Designing a nanobody against a Janus/Ocnus family protein

The starting design is a nanobody that sits with all three of its CDR loops, and part of its framework, against a Janus/Ocnus family protein from Nitrospirota. Every structure and binding effect described here is computed, and none is measured.

Target sequence: MKIYIINIMKTIIVNYAELYYLKISFQSLPDKYSGKFVQLSHNDNEYLVFAPKEFAKYHSNILEHFSKEMNLVGNYDTQNKRYDILEPEWYILGGGKFEIDRIKKELKLYDDSMAYGRFNDKGLKERLQNTEEFYGYTILIE

Starting nanobody: QVQLQESGGGLVQAGGSLRLSCAASGNIAIFSFMGWYRQAPGKEREFVAAILFKTETLYADSVKGRFTISRDNAKNTVYLQMNSLKPEDTAVYYCASSQGRYWGQGTQVTVSS

Predicted structure:
């Protein structure tokens, strides 16, 4: 008998763009928009946290906002110019940039974070396609 | 695929309360964005309230202080508690998820004067 112990990673999308445009002018989400994202893990969960460039200039801004929302203890390291999460079992895996086209159903992930490095893209396309947010999307990872 | 089902609508006197529910079903159980919209006869659909992920909420000015959005992750359900209802709140209320990709069928709320 073979029992397969699989580290099942549930991928959770947190997209601050969804509220940003409603908040500033009660406008719906644009057909095309872009920005930065960070990738985190906590236990068996992966978090992909997206924010438009108008919301967050730096990847650390996204992490700080997310950490406050989650009530996570963290600290800004001025020497290394990065926000660090100081909670057990939380790991910052990296970051990058994104472009979304909601009409063509295309998501592009690319680049890296100066502070946190490039996101881990192993198996990421498949995991994204299994999310409610990106089901049916063409996903390009560069 | 995701299906959204609203419930809790009905007829209520002005000043009364209702609680709407939006239950999500399908292969994907976690939603980052869940929102409530409404459409009165002869008007465009308008935003009412939204919750992003765990705690971030937004309300239309016309409902602030009277309506509260919340979620129960264990039941995969989002709620809209509507207090101090006014006749101008009369509408079909819709829940929506994922950048407006999925919509419920709507539930009628009628507030009599």
């Amino acid at each position: 008998m073979k029992i397969y112990i699989i580290n099942i990673m549930k991928t959770i999308i947190v997209n601050y763009a969804e509220l940003y445009y409603l908040k500033i002018s009660f406008q719906s989400l644009p057909d095309k928009y872009s920005g930065k994202f960070v990738q985190l893990s906590h236990n068996d969960n992966e978090y992909l946290v997206f924010a438009p460039k108008e919301f967050a200039k730096y990847h650390s801004n996204i992490l700080e906002h997310f950490s406050k929302e989650m009530n996570l203890v963290g600290n800004y390291d001025t020497q290394n110019k990065r926000y660090d999460i100081l909670e057990p079992e939380w790991y910052i895996l990296g970051g990058g940039k994104f472009e979304i086209d909601r009409i063509k159903k295309e998501l592009k992930l690319y680049d890296d974070s100066m502070a946190y490095g490039r996101f881990n893209d192993k198996g990421l396309k498949e995991r994204l396609q299994n999310t409610e947010e990106f089901y049916g999307y063409t996903i390009l990872i560069e | 695929q995701v299906q959204l089902q609203e419930s809790g609508g009905g007829l209520v006197q002005a000043g009364g309360s209702l609680r709407l529910s939006c239950a999500a079903s399908g292969n994907i159980a976690i939603f980052s964005f869940m929102g409530w919209y409404r459409q009165a006869p002869g008007k465009e659909r308008e935003f009412v309230a939204a919750i992003l992920f765990k705690t971030e909420t937004l309300y239309a000015d016309s409902v602030k202080g009277r309506f509260t959005i919340s979620r129960d992750n264990a039941k995969n359900t989002v709620y809209l508690q509507m207090n101090s209802l006014k006749p101008e709140d009369t509408a079909v209320y819709y829940c929506a998820s994922s950048q407006g990709r999925y919509w419920g069928q709507g539930t009628q709320v009628t507030v009599s004067s």

Residues are numbered sequentially along each chain, without an antibody numbering scheme. CDR1 lies against target I12, E18, L22 and E132. CDR2 sets its F53 among target I12, V14, Y47, F66, E69 and M70, while CDR3 meets target E18 and the loop from E132 to Y135. Framework residues F47 and L58 cover the area around target L22. Each candidate is made from the template, meaning the best design so far.

1. Binder I28, in CDR1, rests against target E132. What happens with I to L at position 28? Result: predicted binding is essentially unchanged, and the template stays. L28 touches E132 too, although binder F31 loses its contact there. The two similarly sized hydrophobic side chains seem to do the same job.

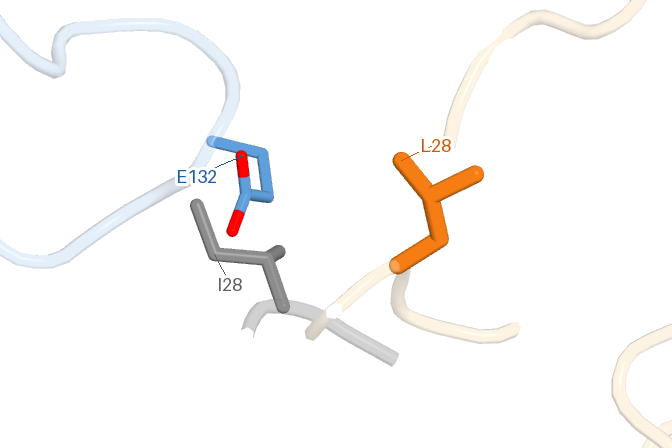
I to L at position 28 beside target E132, with the old binder overlaid on the new pose (old side chain gray, new one orange, target residues blue). Here and below, any dashes link polar atoms that lie close in one sampled model; the text follows the consensus of the predictions, so the two can differ.

2. Binder R101, in CDR3, hydrogen-bonds to the backbone of target E132, E133 and Y135 and lies near target K105. What does R to Q at position 101 do? Result: the mutation is predicted to boost binding and enters the template. Q101 keeps the bonds to E132 and E133 and adds one to K105. The likely benefit is that a neutral amide can accept a hydrogen bond from the lysine, whereas a positive arginine repels it.

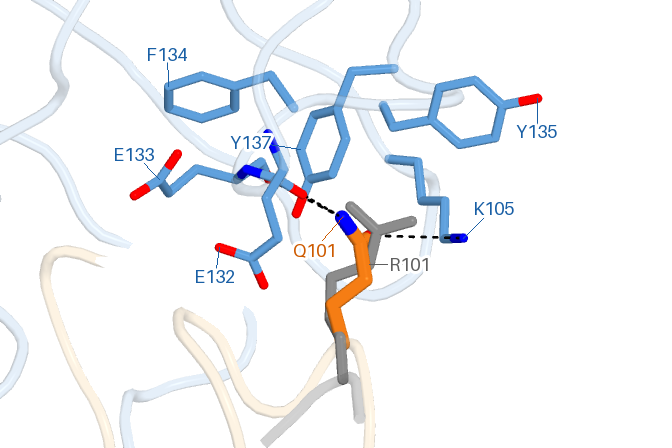
R to Q at position 101, with target K105, E132, E133 and Y135.

3. Binder F33, in CDR1, lies against target E18, L19 and L22. How does F to L at position 33 fare? Result: this candidate comes out behind in the prediction. L33 touches E18 and L19 but no longer L22, which suggests that leucine is too small to span this face of the helix.

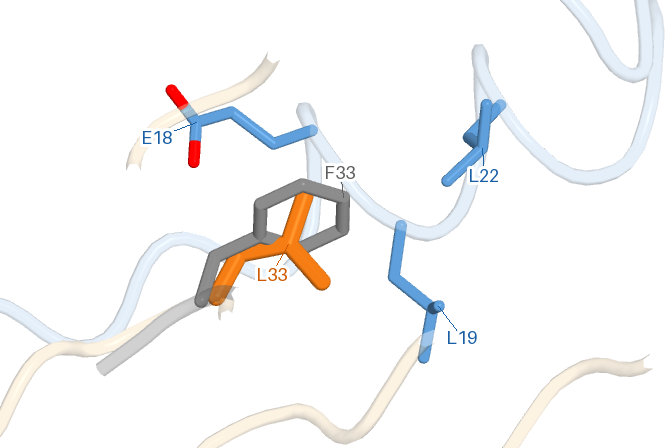
F to L at position 33, with target E18, L19 and L22.

4. Against those same three helix residues, what about F to Y at position 33? Result: it is predicted to diminish binding greatly, so F33 stays. The tyrosine touches target E18 and L22 but not L19, a small difference that hardly explains so large a drop. Its hydroxyl may be costly to bury here.

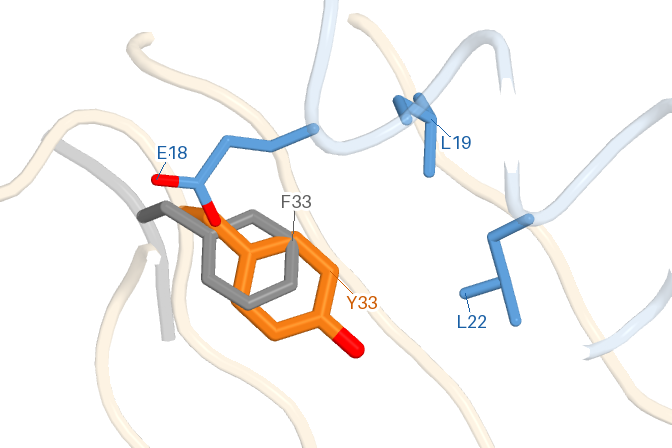
F to Y at position 33, with target E18, L19 and L22.

5. Binder L52, in CDR2, contacts target N15, Y16 and L19. What follows from L to I at position 52? Result: the candidate falls far behind in the prediction. Of those partners, I52 retains only L19. Isoleucine branches closer to the backbone than leucine does, and that shape probably fits this surface poorly.

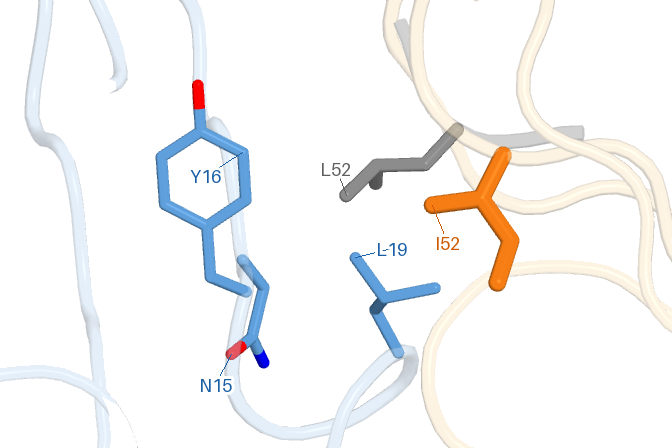
L to I at position 52, with target N15, Y16 and L19.

6. Binder E56, in CDR2, touches target Y16, hydrogen-bonds to H65 and sits near E69. What is the effect of E to S at position 56? Result: this candidate comes out ahead in the prediction and becomes the template, now carrying S56 and Q101. Serine gives up the Y16 and H65 contacts but hydrogen-bonds to E69 through both side chain and backbone. Replacing repulsion between two acids with hydrogen bonds plausibly accounts for the gain.

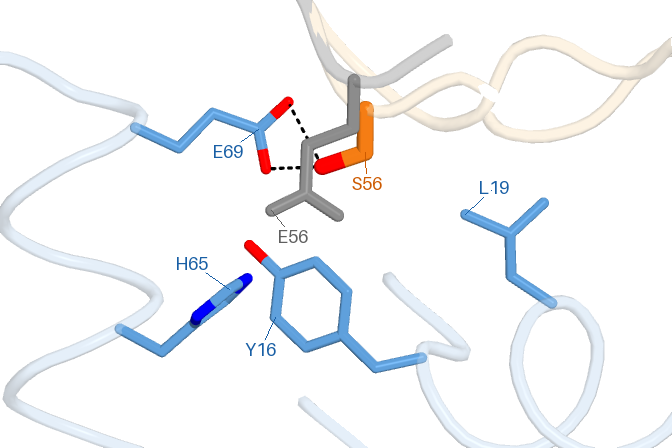
E to S at position 56, with target Y16, L19, H65 and E69.

7. Binder F53 nestles among target I12, V14, Y47, F66, E69 and M70. How does F to I at position 53 compare? Result: predicted binding diminishes. I53 keeps four of these partners but loses I12 and Y47. This largely hydrophobic pocket appears to need the reach of the ring.

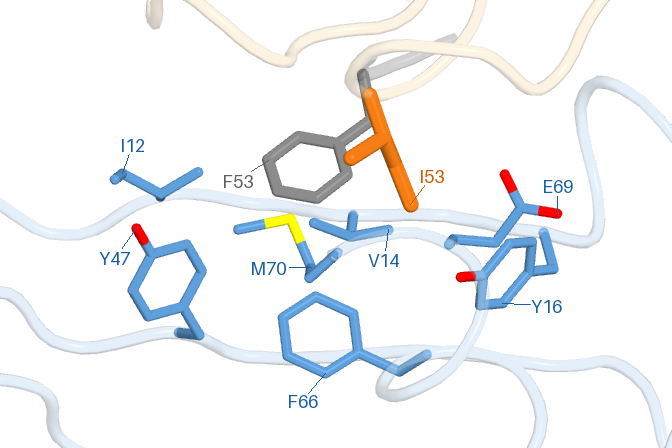
F to I at position 53, with target I12, V14, Y47, F66, E69 and M70.

8. Binder S56 now hydrogen-bonds to target E69. What comes of S to F at position 56? Result: the prediction puts this candidate far behind. F56 lies against target Y16, L19 and E69, but the hydrogen bonds to E69 disappear, including the one from neighboring binder T55. The added nonpolar contact apparently cannot make up for them.

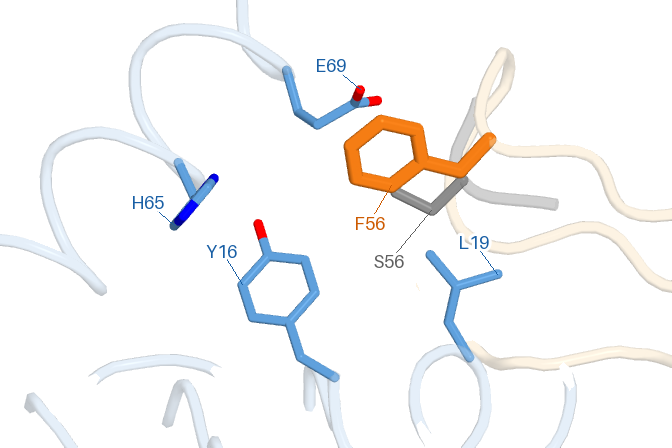
S to F at position 56, with target Y16, L19, H65 and E69.

9. Binder F53 spans its pocket from target I12 to M70. What happens with F to G at position 53? Result: binding is predicted to diminish sharply. G53 only grazes target E69, and binder K54 and T55 lose contacts as well. Removing the side chain probably empties the pocket and loosens the surrounding loop.

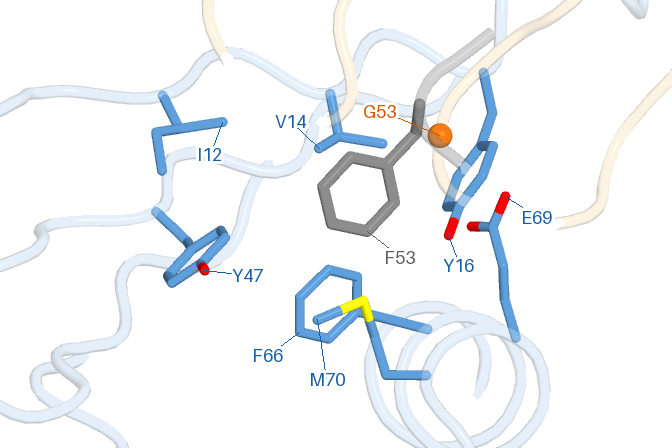
F to G at position 53, with target I12, V14, Y47, F66, E69 and M70.

10. In the current template, binder L52 touches target V14, Y16 and L19. Where does L to V at position 52 land? Result: it comes out behind in the prediction. V52 holds on to Y16 and L19 but loses V14, and CDR1 rearranges its contacts. Valine shares isoleucine's early branching, again suggesting that leucine's shape matters.

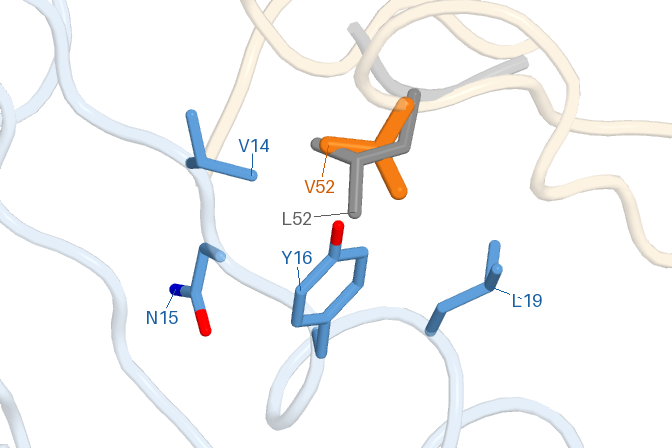
L to V at position 52, with target V14, N15, Y16 and L19.

11. Binder Q101 hydrogen-bonds to target K105 and the backbone of E133 and Y135. With S56 in place, what does Q to R at position 101 do? Result: the reversal is predicted to diminish binding greatly, and Q101 stays. The arginine makes none of those bonds and only brushes target E132, E133, Y135 and Y137. This supports the inference that positive charge is unwelcome beside K105.

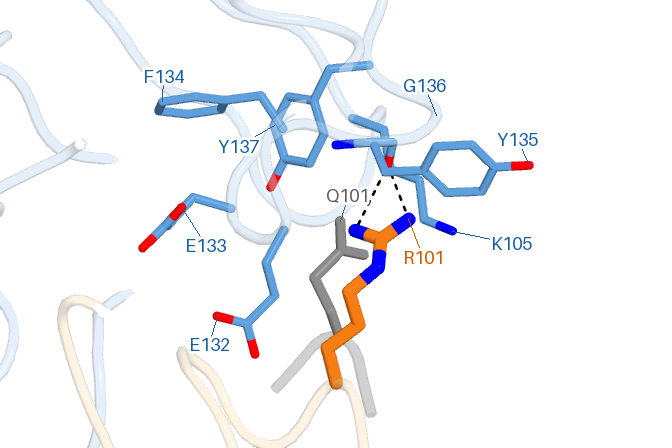
Q to R at position 101, with target K105 and E132 through Y137.

12. Binder S56 pairs with the acidic target E69. How about S to R at position 56? Result: this candidate finishes far behind in the prediction. No reliable pose emerges, so there are no contacts to explain the loss. Arginine may be too bulky for the site despite its complementary charge.

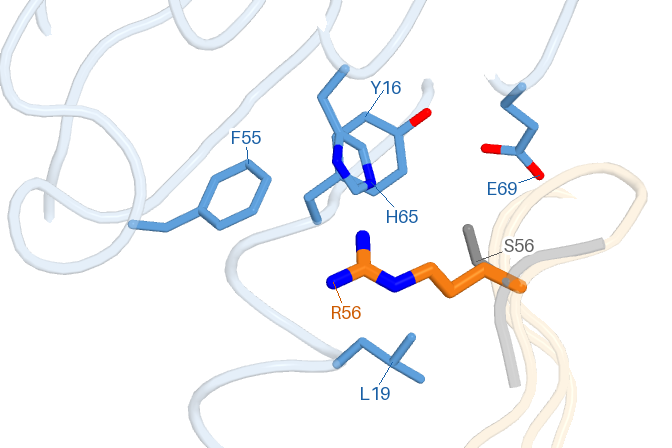
S to R at position 56, overlaid on the template's pose, with target Y16, L19, F55, H65 and E69.

13. Binder F53 reaches both the target strand residues I12, V14 and Y47 and the helix carrying F66, E69 and M70. What does F to L at position 53 bring? Result: a large drop in predicted binding. Like isoleucine, leucine misses I12 and Y47, so hydrophobicity alone seems insufficient. The pocket contacts do not explain why leucine costs more than isoleucine.

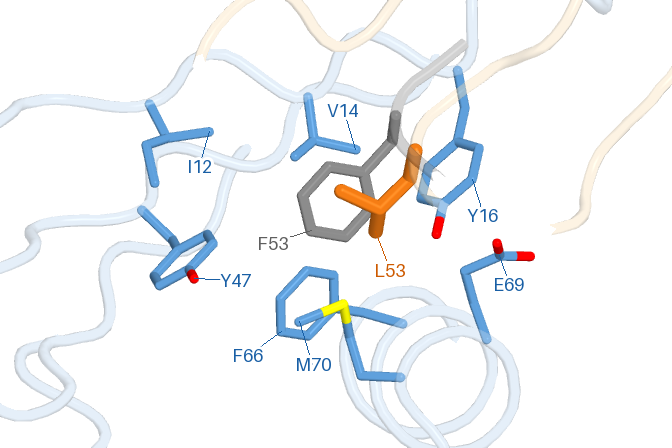
F to L at position 53, with target I12, V14, Y47, F66, E69 and M70.

14. Binder S97, in CDR3, touches and hydrogen-bonds to target E132. How does S to F at position 97 turn out? Result: the mutation is predicted to diminish binding substantially. F97 still touches E132 but cannot make the side-chain bond, and binder I28 loses its contact with that glutamate. Both the missing hydroxyl and crowding by the ring may contribute.

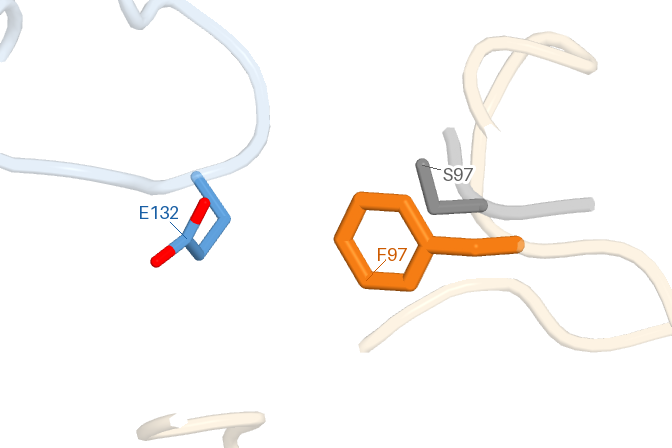
S to F at position 97, with target E132.

15. Binder I28 now rests against target T131, E132 and Y135. What is the effect of I to K at position 28? Result: in the prediction, the candidate comes out far behind. K28 finds no stable partner, and the nanobody shifts on the target. Since leucine is tolerated in the starting design, this spot probably prefers a hydrophobic side chain to a long, charged one.

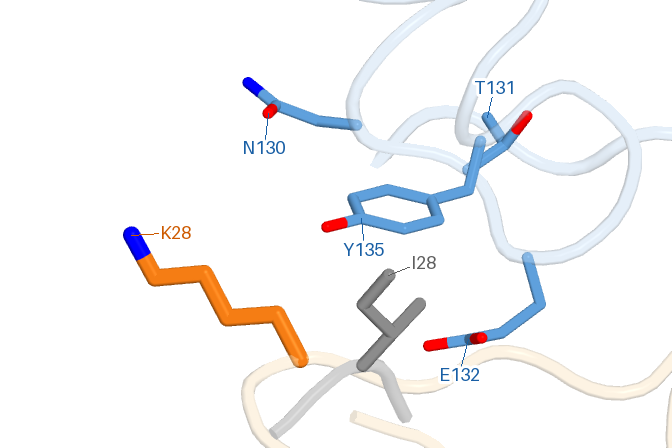
I to K at position 28, with target N130, T131, E132 and Y135.

16. Binder T55, in CDR2, hydrogen-bonds through its backbone to target E69. What follows from T to K at position 55? Result: predicted binding diminishes greatly, and T55 stays. K55 keeps that bond, leans on E69 and adds a bond to target N71, so its own contacts do not explain the drop. Elsewhere, binder L52, L58 and S98 lose contacts with target V14, L19 and E132, respectively, which may reflect a poorer overall fit.

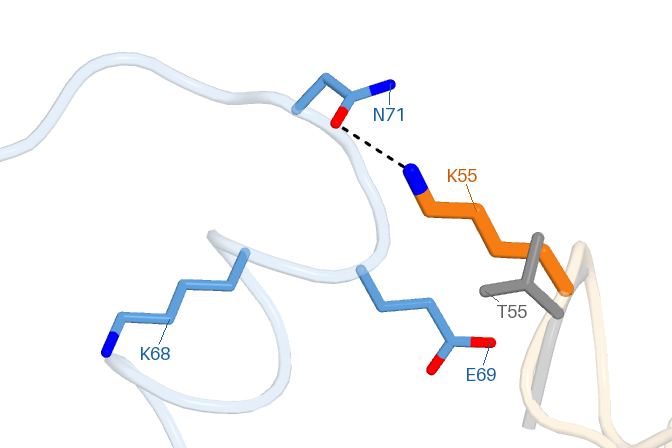
T to K at position 55, with target K68, E69 and N71.

The best design combines R to Q at position 101 with E to S at position 56. It comes out far ahead of the starting design in the prediction, and its interface is modelled with confidence.

Final nanobody: QVQLQESGGGLVQAGGSLRLSCAASGNIAIFSFMGWYRQAPGKEREFVAAILFKTSTLYADSVKGRFTISRDNAKNTVYLQMNSLKPEDTAVYYCASSQGQYWGQGTQVTVSS

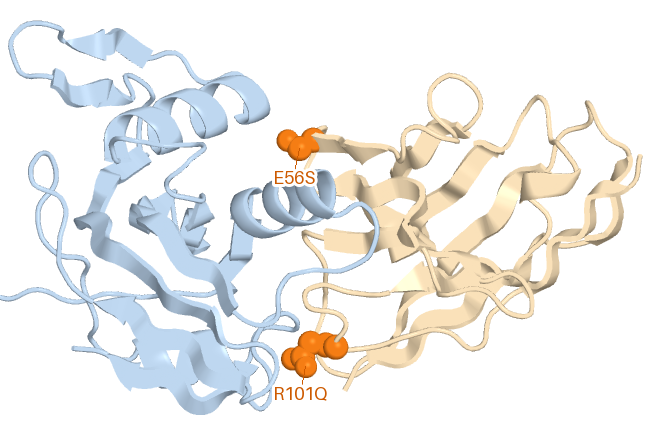
The final complex, with the target pale blue, the binder pale orange and the mutated side chains S56 and Q101 as orange spheres.

For this target, the predictions favor closely fitted hydrophobic residues combined with neutral hydrogen-bonding ones. The hydrophobic set is binder F53 in the pocket around target I12, V14, Y47 and F66, binder L52 against target Y16 and L19, and binder F33 against target E18 and L22, with isoleucine or perhaps leucine at position 28. The polar set is binder S56 for target E69, binder S97 for target E132 and binder Q101 for target K105, with threonine kept at position 55.

On the binder, the predictions disfavor like charges facing target E69 or K105, bulky side chains at 56 or 97, and lysine at 28 or 55. They also disfavor several swaps that look conservative: isoleucine or valine at 52, leucine or tyrosine at 33, and smaller hydrophobic residues in place of the ring at 53.